# Mutating a minibinder against a winged helix DNA-binding domain-containing protein

The target was a winged helix DNA-binding domain-containing protein.

Target sequence: MSLFAHASLEEVIHGRARLAILAFLSTVGKADFVTLRGEVRISDGNLSQHLKKLEDAGYIRLDKTMASGKPRTIANLTVEGRDAFYAYLDHLQSLLNAIPERGAEV

Starting minibinder: SEEDEGLSEEEKKRKKEIKAFARVLKLVYTLLLHRKYTKEGDMEKYKEELAKMDEVEKLFEEILEEIDKEGKELNNIQLIVKALKRLESR

In silico complex, binder last:
């Protein structure tokens, strides 16, 4: 199976949303929904759906609580999510190191 | 509107998506730099690079527009790597 055989721009944008969420949570560890919406700025407006998909995959944990009588959702990066994202960054760095600076169009 | 300026609705949507992805590239780049300078023990250099991130985000927008105009179909990893390489060569 090859992850390199695709994709339309719409598929890339969907993956971009999950990447953005994981990148931000890697810097802060956890964030509430309002903070995520403001920092991630997903163009399709489906932050809740992306968070659910990341939770189903085990990459985040959603904690629902009441703060001052108001519902509040906090997304926490799990150990699995952190490990997966760091492996992704290692993969990127490996590709960056392997590709020559000039004439590297493939 | 300006038809010659405004491009199709698809082109407007694509420019908005490019801007959103440029922000993602900036976050990824920031994390890569943090890991690099943590390993090298030079967090002052990391802070210097952080101060440039508004400019870096705009450069990613330009780079993504260039890549989009080339018309080559790229998967997510290929696109990110190509954009990061072009940033480094500027």
């Amino acid at each position: 199976m090859s992850l390199f055989a695709h994709a339309s721009l719409e598929e890339v944008i969907h993956g971009r949303a999950r990447l953005a969420i994981l990148a931000f949570l890697s810097t802060v560890g956890k964030a509430d929904f309002v903070t995520l919406r403001g920092e991630v700025r997903i163009s399709d407006g489906n932050l809740s759906q992306h968070l659910k998909k990341l939770e189903d995959a085990g990459y985040i944990r959603l904690d629902k609580t009441m703060a001052s009588g108001k519902p509040r959702t906090i997304a926490n990066l799990t150990v699995e999510g952190r490990d997966a994202f760091y492996a992704y960054l290692d993969h990127l760095q490996s590709l960056l190191n392997a590709i020559p600076e000039r004439g590297a169009e493939v | 509107s300006e038809e010659d300026e405004g491009l199709s609705e698809e082109e407007k949507k694509r420019k908005k998506e490019i801007k959103a992805f440029a922000r993602v590239l900036k976050l990824v780049y920031t994390l890569l730099l943090h890991r690099k300078y943590t390993k090298e023990g030079d967090m002052e250099k990391y802070k210097e690079e952080l101060a440039k991130m508004d400019e870096v985000e705009k450069l990613f927008e330009e780079i993504l527009e260039e890549i989009d105009k080339e018309g080559k179909e790229l998967n997510n990893i290929q696109l990110i790597v190509k954009a990061l390489k072009r940033l480094e060569s500027r």

All structures and binding changes here were computed predictions, not laboratory measurements.

## Step 1: R23Y and E73W

We began with R23Y and E73W, a pair predicted to be neutral. On the binder's first helix, R23 had packed against the target's R41, putting two positive charges close together. Tyrosine removed that pairing, packed against target E39, V40 and R41, and hydrogen-bonded to the E39 backbone, all without evident benefit. Binder position 73, in a loop, made no lasting target contact either way. The starting design remained our template, meaning the best design so far.

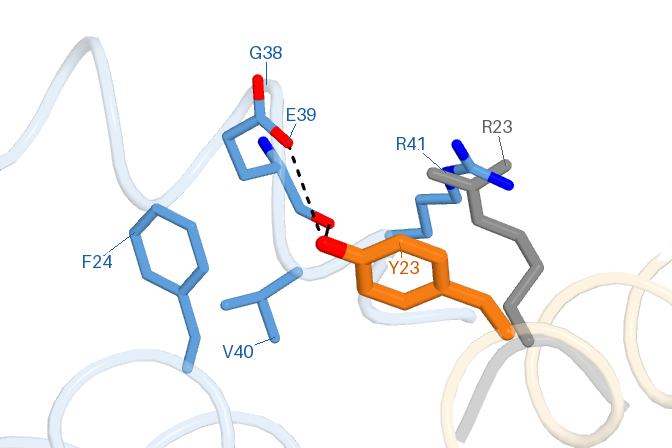
R23Y, with the old side chain in gray, the new one in orange, and target residues F24, G38, E39, V40 and R41 in blue. Each close-up shows one of several predicted models, with close polar atoms joined by dashes; some don't hold up in repeat predictions, and the text doesn't count them.

## Step 2: R14K and R35Y

Next came R14K with R35Y, which gave a predicted loss and was dropped. Binder position 14 stayed out of the interface. R35, further along helix 1, had lain against target L89 and formed a salt bridge with D90, whereas tyrosine offered only a hydrogen bond to D90. That made R35Y the likelier cause, although neither mutation was tested alone.

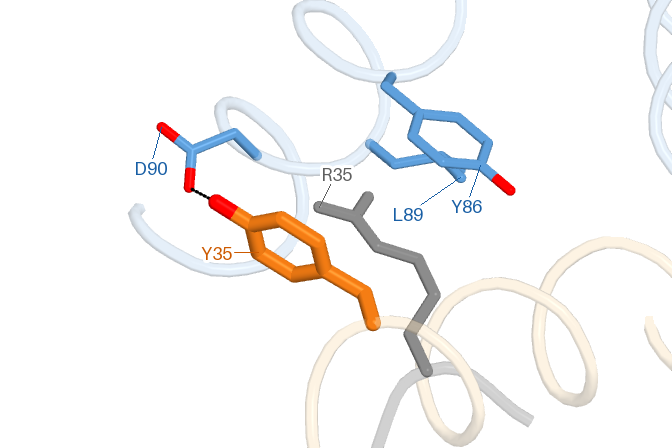
R35Y beside target residues Y86, L89 and D90.

## Step 3: N76D

N76D, in the binder's third helix, was predicted to be harmless. Asparagine had only grazed target R16 and Y88, while the negatively charged aspartate settled against R16 and formed a salt bridge. You might have expected a reward for that, and the contacts did not explain its absence. The template stayed as it was.

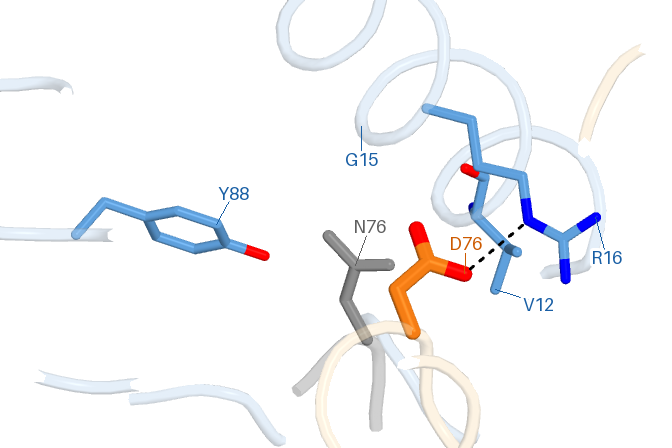
N76D among target residues V12, G15, R16 and Y88.

## Step 4: V28S

V28S was disfavored by the calculation and discarded. This helix 1 valine had rested against target L19, one hydrophobic side chain on another. With serine, the binder could no longer be placed reliably, so we had no new contacts to read. Presumably a small polar group was a poor partner for that leucine.

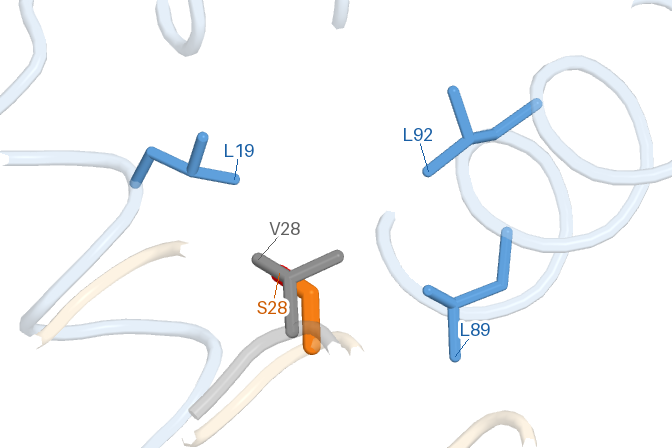
V28S with target residues L19, L89 and L92.

## Step 5: I80Y

For I80Y, in helix 3, the predicted effect was negative. Isoleucine had packed against target L92. Tyrosine lay against target L19 and Y88 instead, and the binder's N76 and I77 both picked up target H14. The larger ring may have shifted how the helix sat, so that extra contacts brought no better fit. The template kept I80.

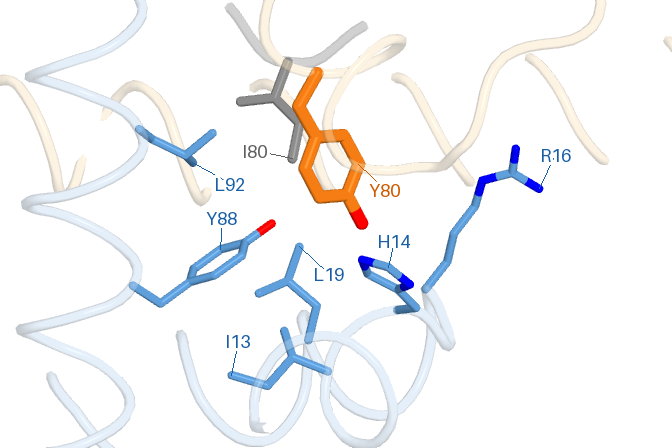
I80Y amid target residues including H14, L19, Y88 and L92.

## Step 6: L27V

Back on helix 1, L27V was predicted to be neutral and was not kept. Leucine had merely brushed target A20 and A23, and valine packed properly against A23. Meanwhile, binder L31 lost its contact with that same alanine, and binder R35 came away from target L89. These changes may simply have cancelled out.

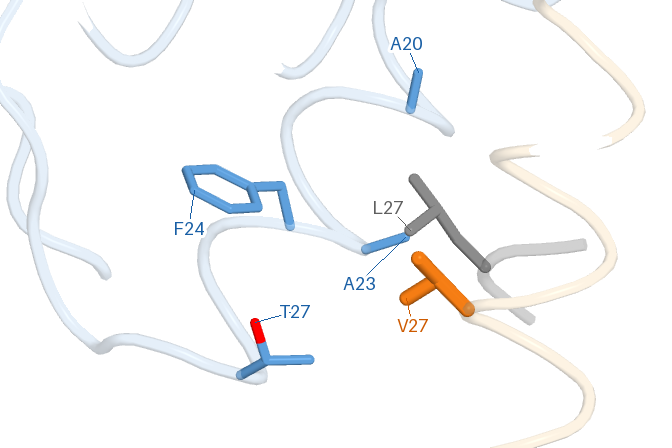
L27V near target residues A20, A23, F24 and T27.

## Step 7: L84I and K85R

L84I and K85R, neighbors on helix 3, produced a predicted gain, and both entered the template. Binder position 84 packed against target L96 before and after. At 85, lysine had contacted target L96 and I99 and hydrogen-bonded to their backbones. Arginine bonded instead to the backbones of target L95 and A98 and leaned on P100. Its broad guanidinium group may have suited the carbonyls exposed where the target's helix ended, but we could not credit either mutation individually.

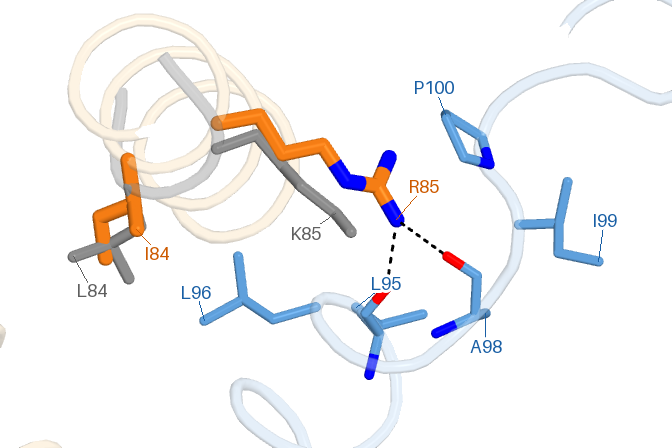
L84I and K85R alongside target residues L95, L96, A98, I99 and P100.

## Step 8: R35L

R35L was predicted to be harmless, leaving the template unchanged. Leucine gave up the salt bridge to target D90 but held on to L89 and added Y86. Elsewhere, binder K82 reached target V106. So the salt bridge looked dispensable, at least while position 35 supplied hydrophobic packing.

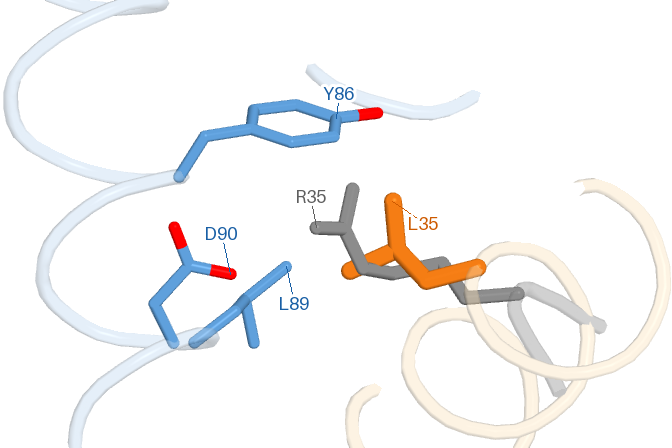
R35L facing target residues Y86, L89 and D90.

## Step 9: R35Q and I77E

The calculation neither favored nor disfavored R35Q with I77E, and the pair was set aside. Glutamine also lost the salt bridge to target D90 while staying against L89. On helix 3, glutamate traded isoleucine's contact with target Y88 for a hydrogen bond to H91 and packing against L95, and binder L31 gained target T27. The new contacts plausibly made up for the old.

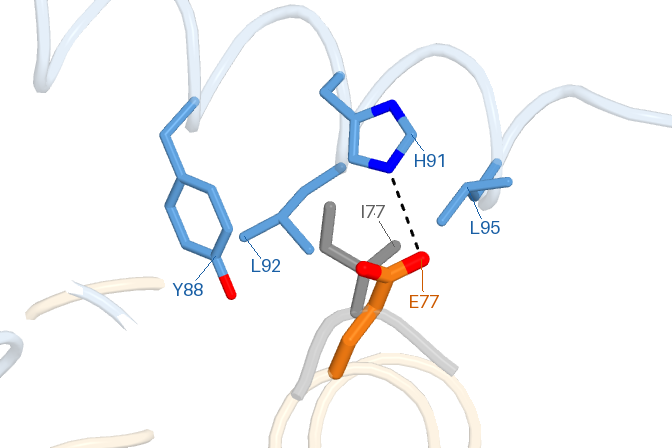
I77E with target residues Y88, H91, L92 and L95.

## Step 10: I18R

I18R was predicted to be beneficial and joined the template. Here we had a puzzle, because neither residue at this helix 1 position made a persistent target contact. A salt bridge did appear between binder R23 and target E39. An indirect effect was possible, and arginine generally suits solvent better than isoleucine, but the contacts gave no direct explanation.

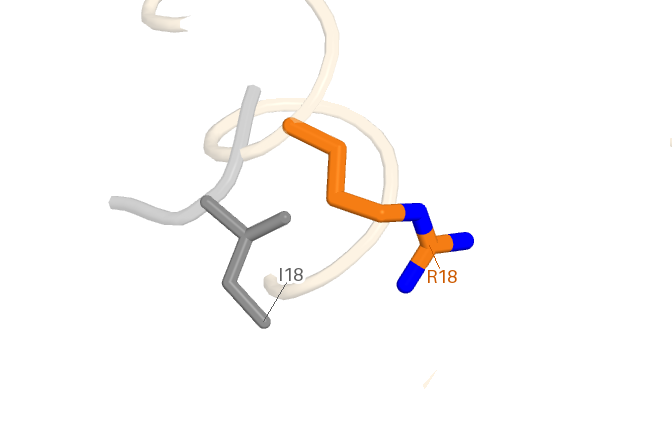
I18R, with no target residue near enough to be drawn.

## Step 11: L31A

L31A brought a large predicted gain and was carried forward. This helix 1 leucine had packed against target T27 and F85, while alanine sat against A23 and F85. The change also rippled along the helix. Binder V24 moved from target L19 to R16, binder L27 moved from target A23 to A20, and binder L32 gained target L92. The salt bridge from binder R23 to target E39 disappeared, so the gain evidently did not need it.

Why would a smaller side chain help? One reasonable inference was that leucine had been too bulky here, and that a single methyl group let the helices nest more comfortably.

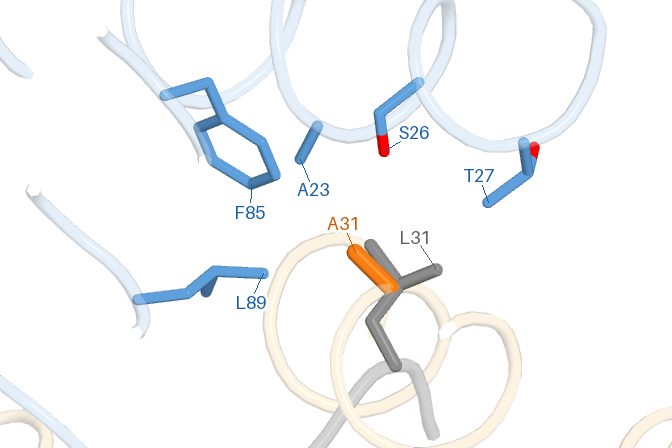
L31A among target residues A23, S26, T27, F85 and L89.

## Step 12: R23V and R85F

Together, R23V and R85F had a neutral predicted effect, and the template kept both arginines. Valine lost the hydrogen bonds to the backbones of target G38 and E39, but packed against V40 and R41 without the charge conflict. Phenylalanine exchanged the backbone bonds to target L95 and A98, and the P100 contact, for packing against I99. Binder V81 gained target L92, while binder K26 approached the like-charged target R41. Gains and losses may have balanced.

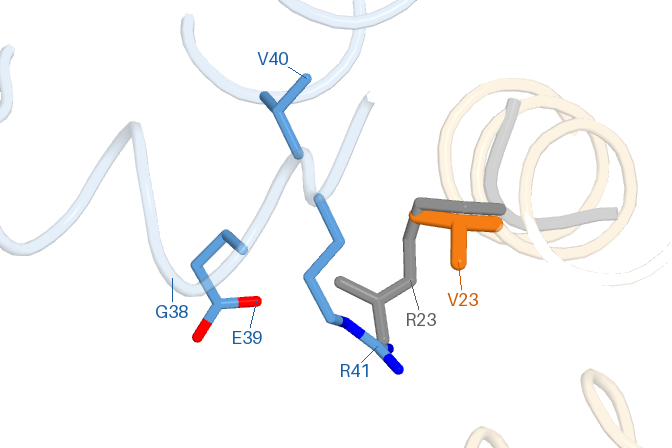
R23V next to target residues G38, E39, V40 and R41.

## Step 13: V28S and R35L

V28S and R35L, now combined, were predicted to be deleterious and were rejected. Serine only skimmed target L19, where valine had packed. Leucine barely reached target L89, losing arginine's interactions with Y86 and D90, and binder I77 slipped off target Y88. Our earlier single mutations pointed to V28S as the likelier cause, though they had been made on different templates.

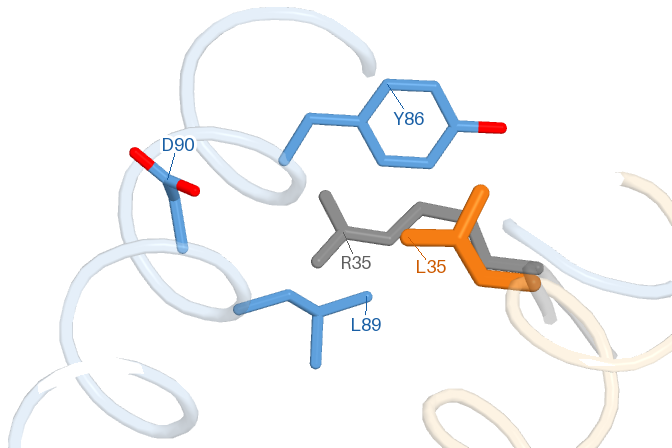
R35L shown with target residues Y86, L89 and D90.

## Step 14: E17G

E17G gave neither a predicted gain nor a loss, and was not retained. Glutamate and glycine alike lacked a stable target contact at this helix 1 position. Glycine tends to loosen helices, but no such cost showed in the predicted binding.

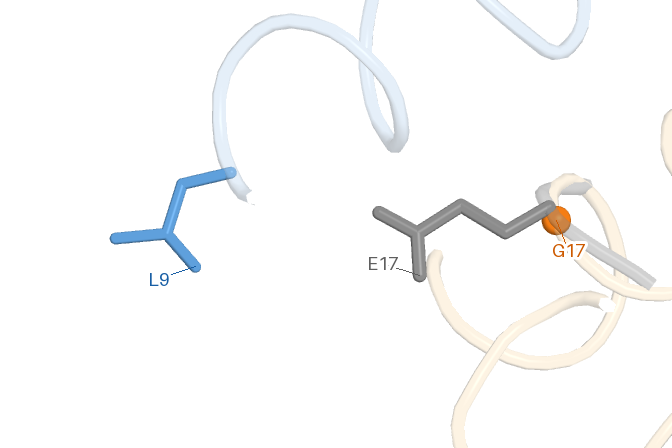
E17G with target residue L9.

## Step 15: E17Y

At the same position, E17Y was also predicted to be neutral. Unlike glutamate, tyrosine packed against target L9 and I13. Apparently this extra hydrophobic contact at the edge of the interface added little, and E17 stayed in the template.

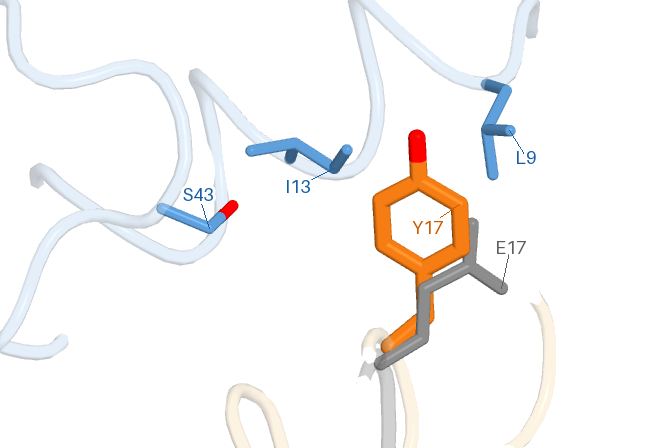
E17Y near target residues L9, I13 and S43.

## Step 16: A20P

A20P was predicted to be harmless, although proline usually disturbs a helix. Neither residue at this helix 1 position engaged the target consistently. Elsewhere, binder E17 formed a salt bridge with target R16, and binder R85 bonded to the backbone of target L96. Whether these offset a cost of proline was unclear, and the template did not change.

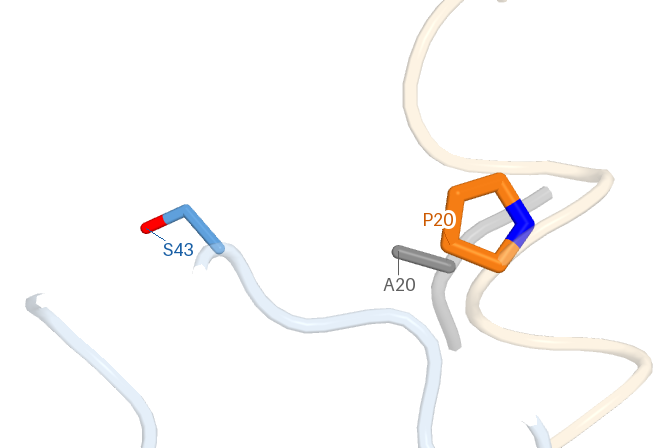
A20P with target residue S43.

## Step 17: R35W and L79K

For R35W with L79K, the predicted effect was neutral, and neither was adopted. Tryptophan preserved the packing against target Y86 and L89 and hydrogen-bonded to D90, whose salt bridge passed to binder K39. On helix 3, L79 had scarcely touched target R16, and lysine put a like charge beside it. Binder I77 also lost target H91 and L92. The pairing could have hidden opposing effects.

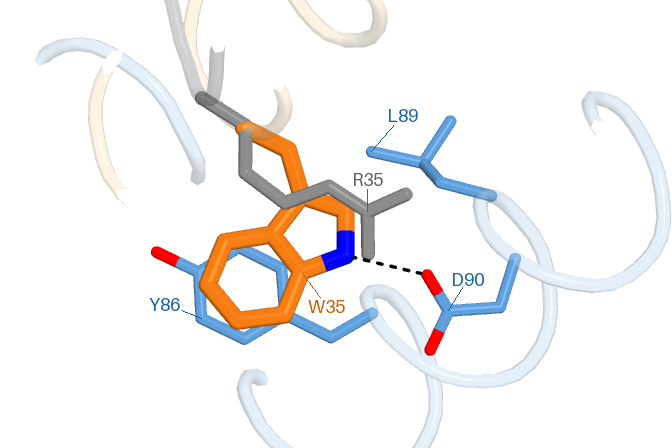
R35W beside target residues Y86, L89 and D90.

## What this target wanted from a binder

The best design came from step 11. It carried I18R, L31A, L84I and K85R, with a confidently modelled interface and a large predicted gain over the start.

Final minibinder: SEEDEGLSEEEKKRKKERKAFARVLKLVYTALLHRKYTKEGDMEKYKEELAKMDEVEKLFEEILEEIDKEGKELNNIQLIVKAIRRLESR

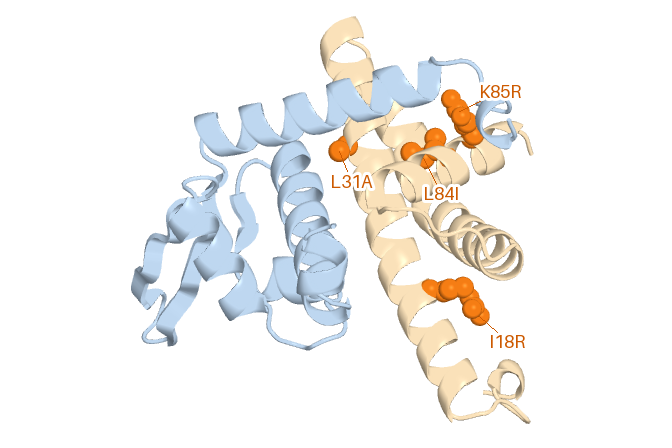
The whole final complex, with the target in pale blue, the binder in pale orange, and side chains that differ from the start as orange spheres.

So what did the predictions favor? They favored two binder helices presenting well-sized hydrophobic side chains to the target's helices. On helix 1, that meant V28 against target L19, L32 against target L89 and L92, and above all a small alanine at 31 against target A23 and F85. Binder F21 and V24 covered target R16, and binder L27 met target A20, F24 and V40. On helix 3, the branched I77, I80, V81 and I84 lined the target stretch from Y88 to L96.

The edges were more forgiving. Arginine at binder position 85, bonding to the target's backbone, was favored together with I84, and arginine at 18 was favored without any lasting contact. Binder position 35 accepted arginine, leucine, glutamine or tryptophan in designs where it still packed against target L89.

The predictions argued against serine at binder position 28, the bulk of leucine at 31 or tyrosine at 80, and, less certainly, tyrosine at 35. Adding a salt bridge at 76 or an aromatic contact at 17 brought no predicted benefit. The largest predicted gain came from making one side chain smaller.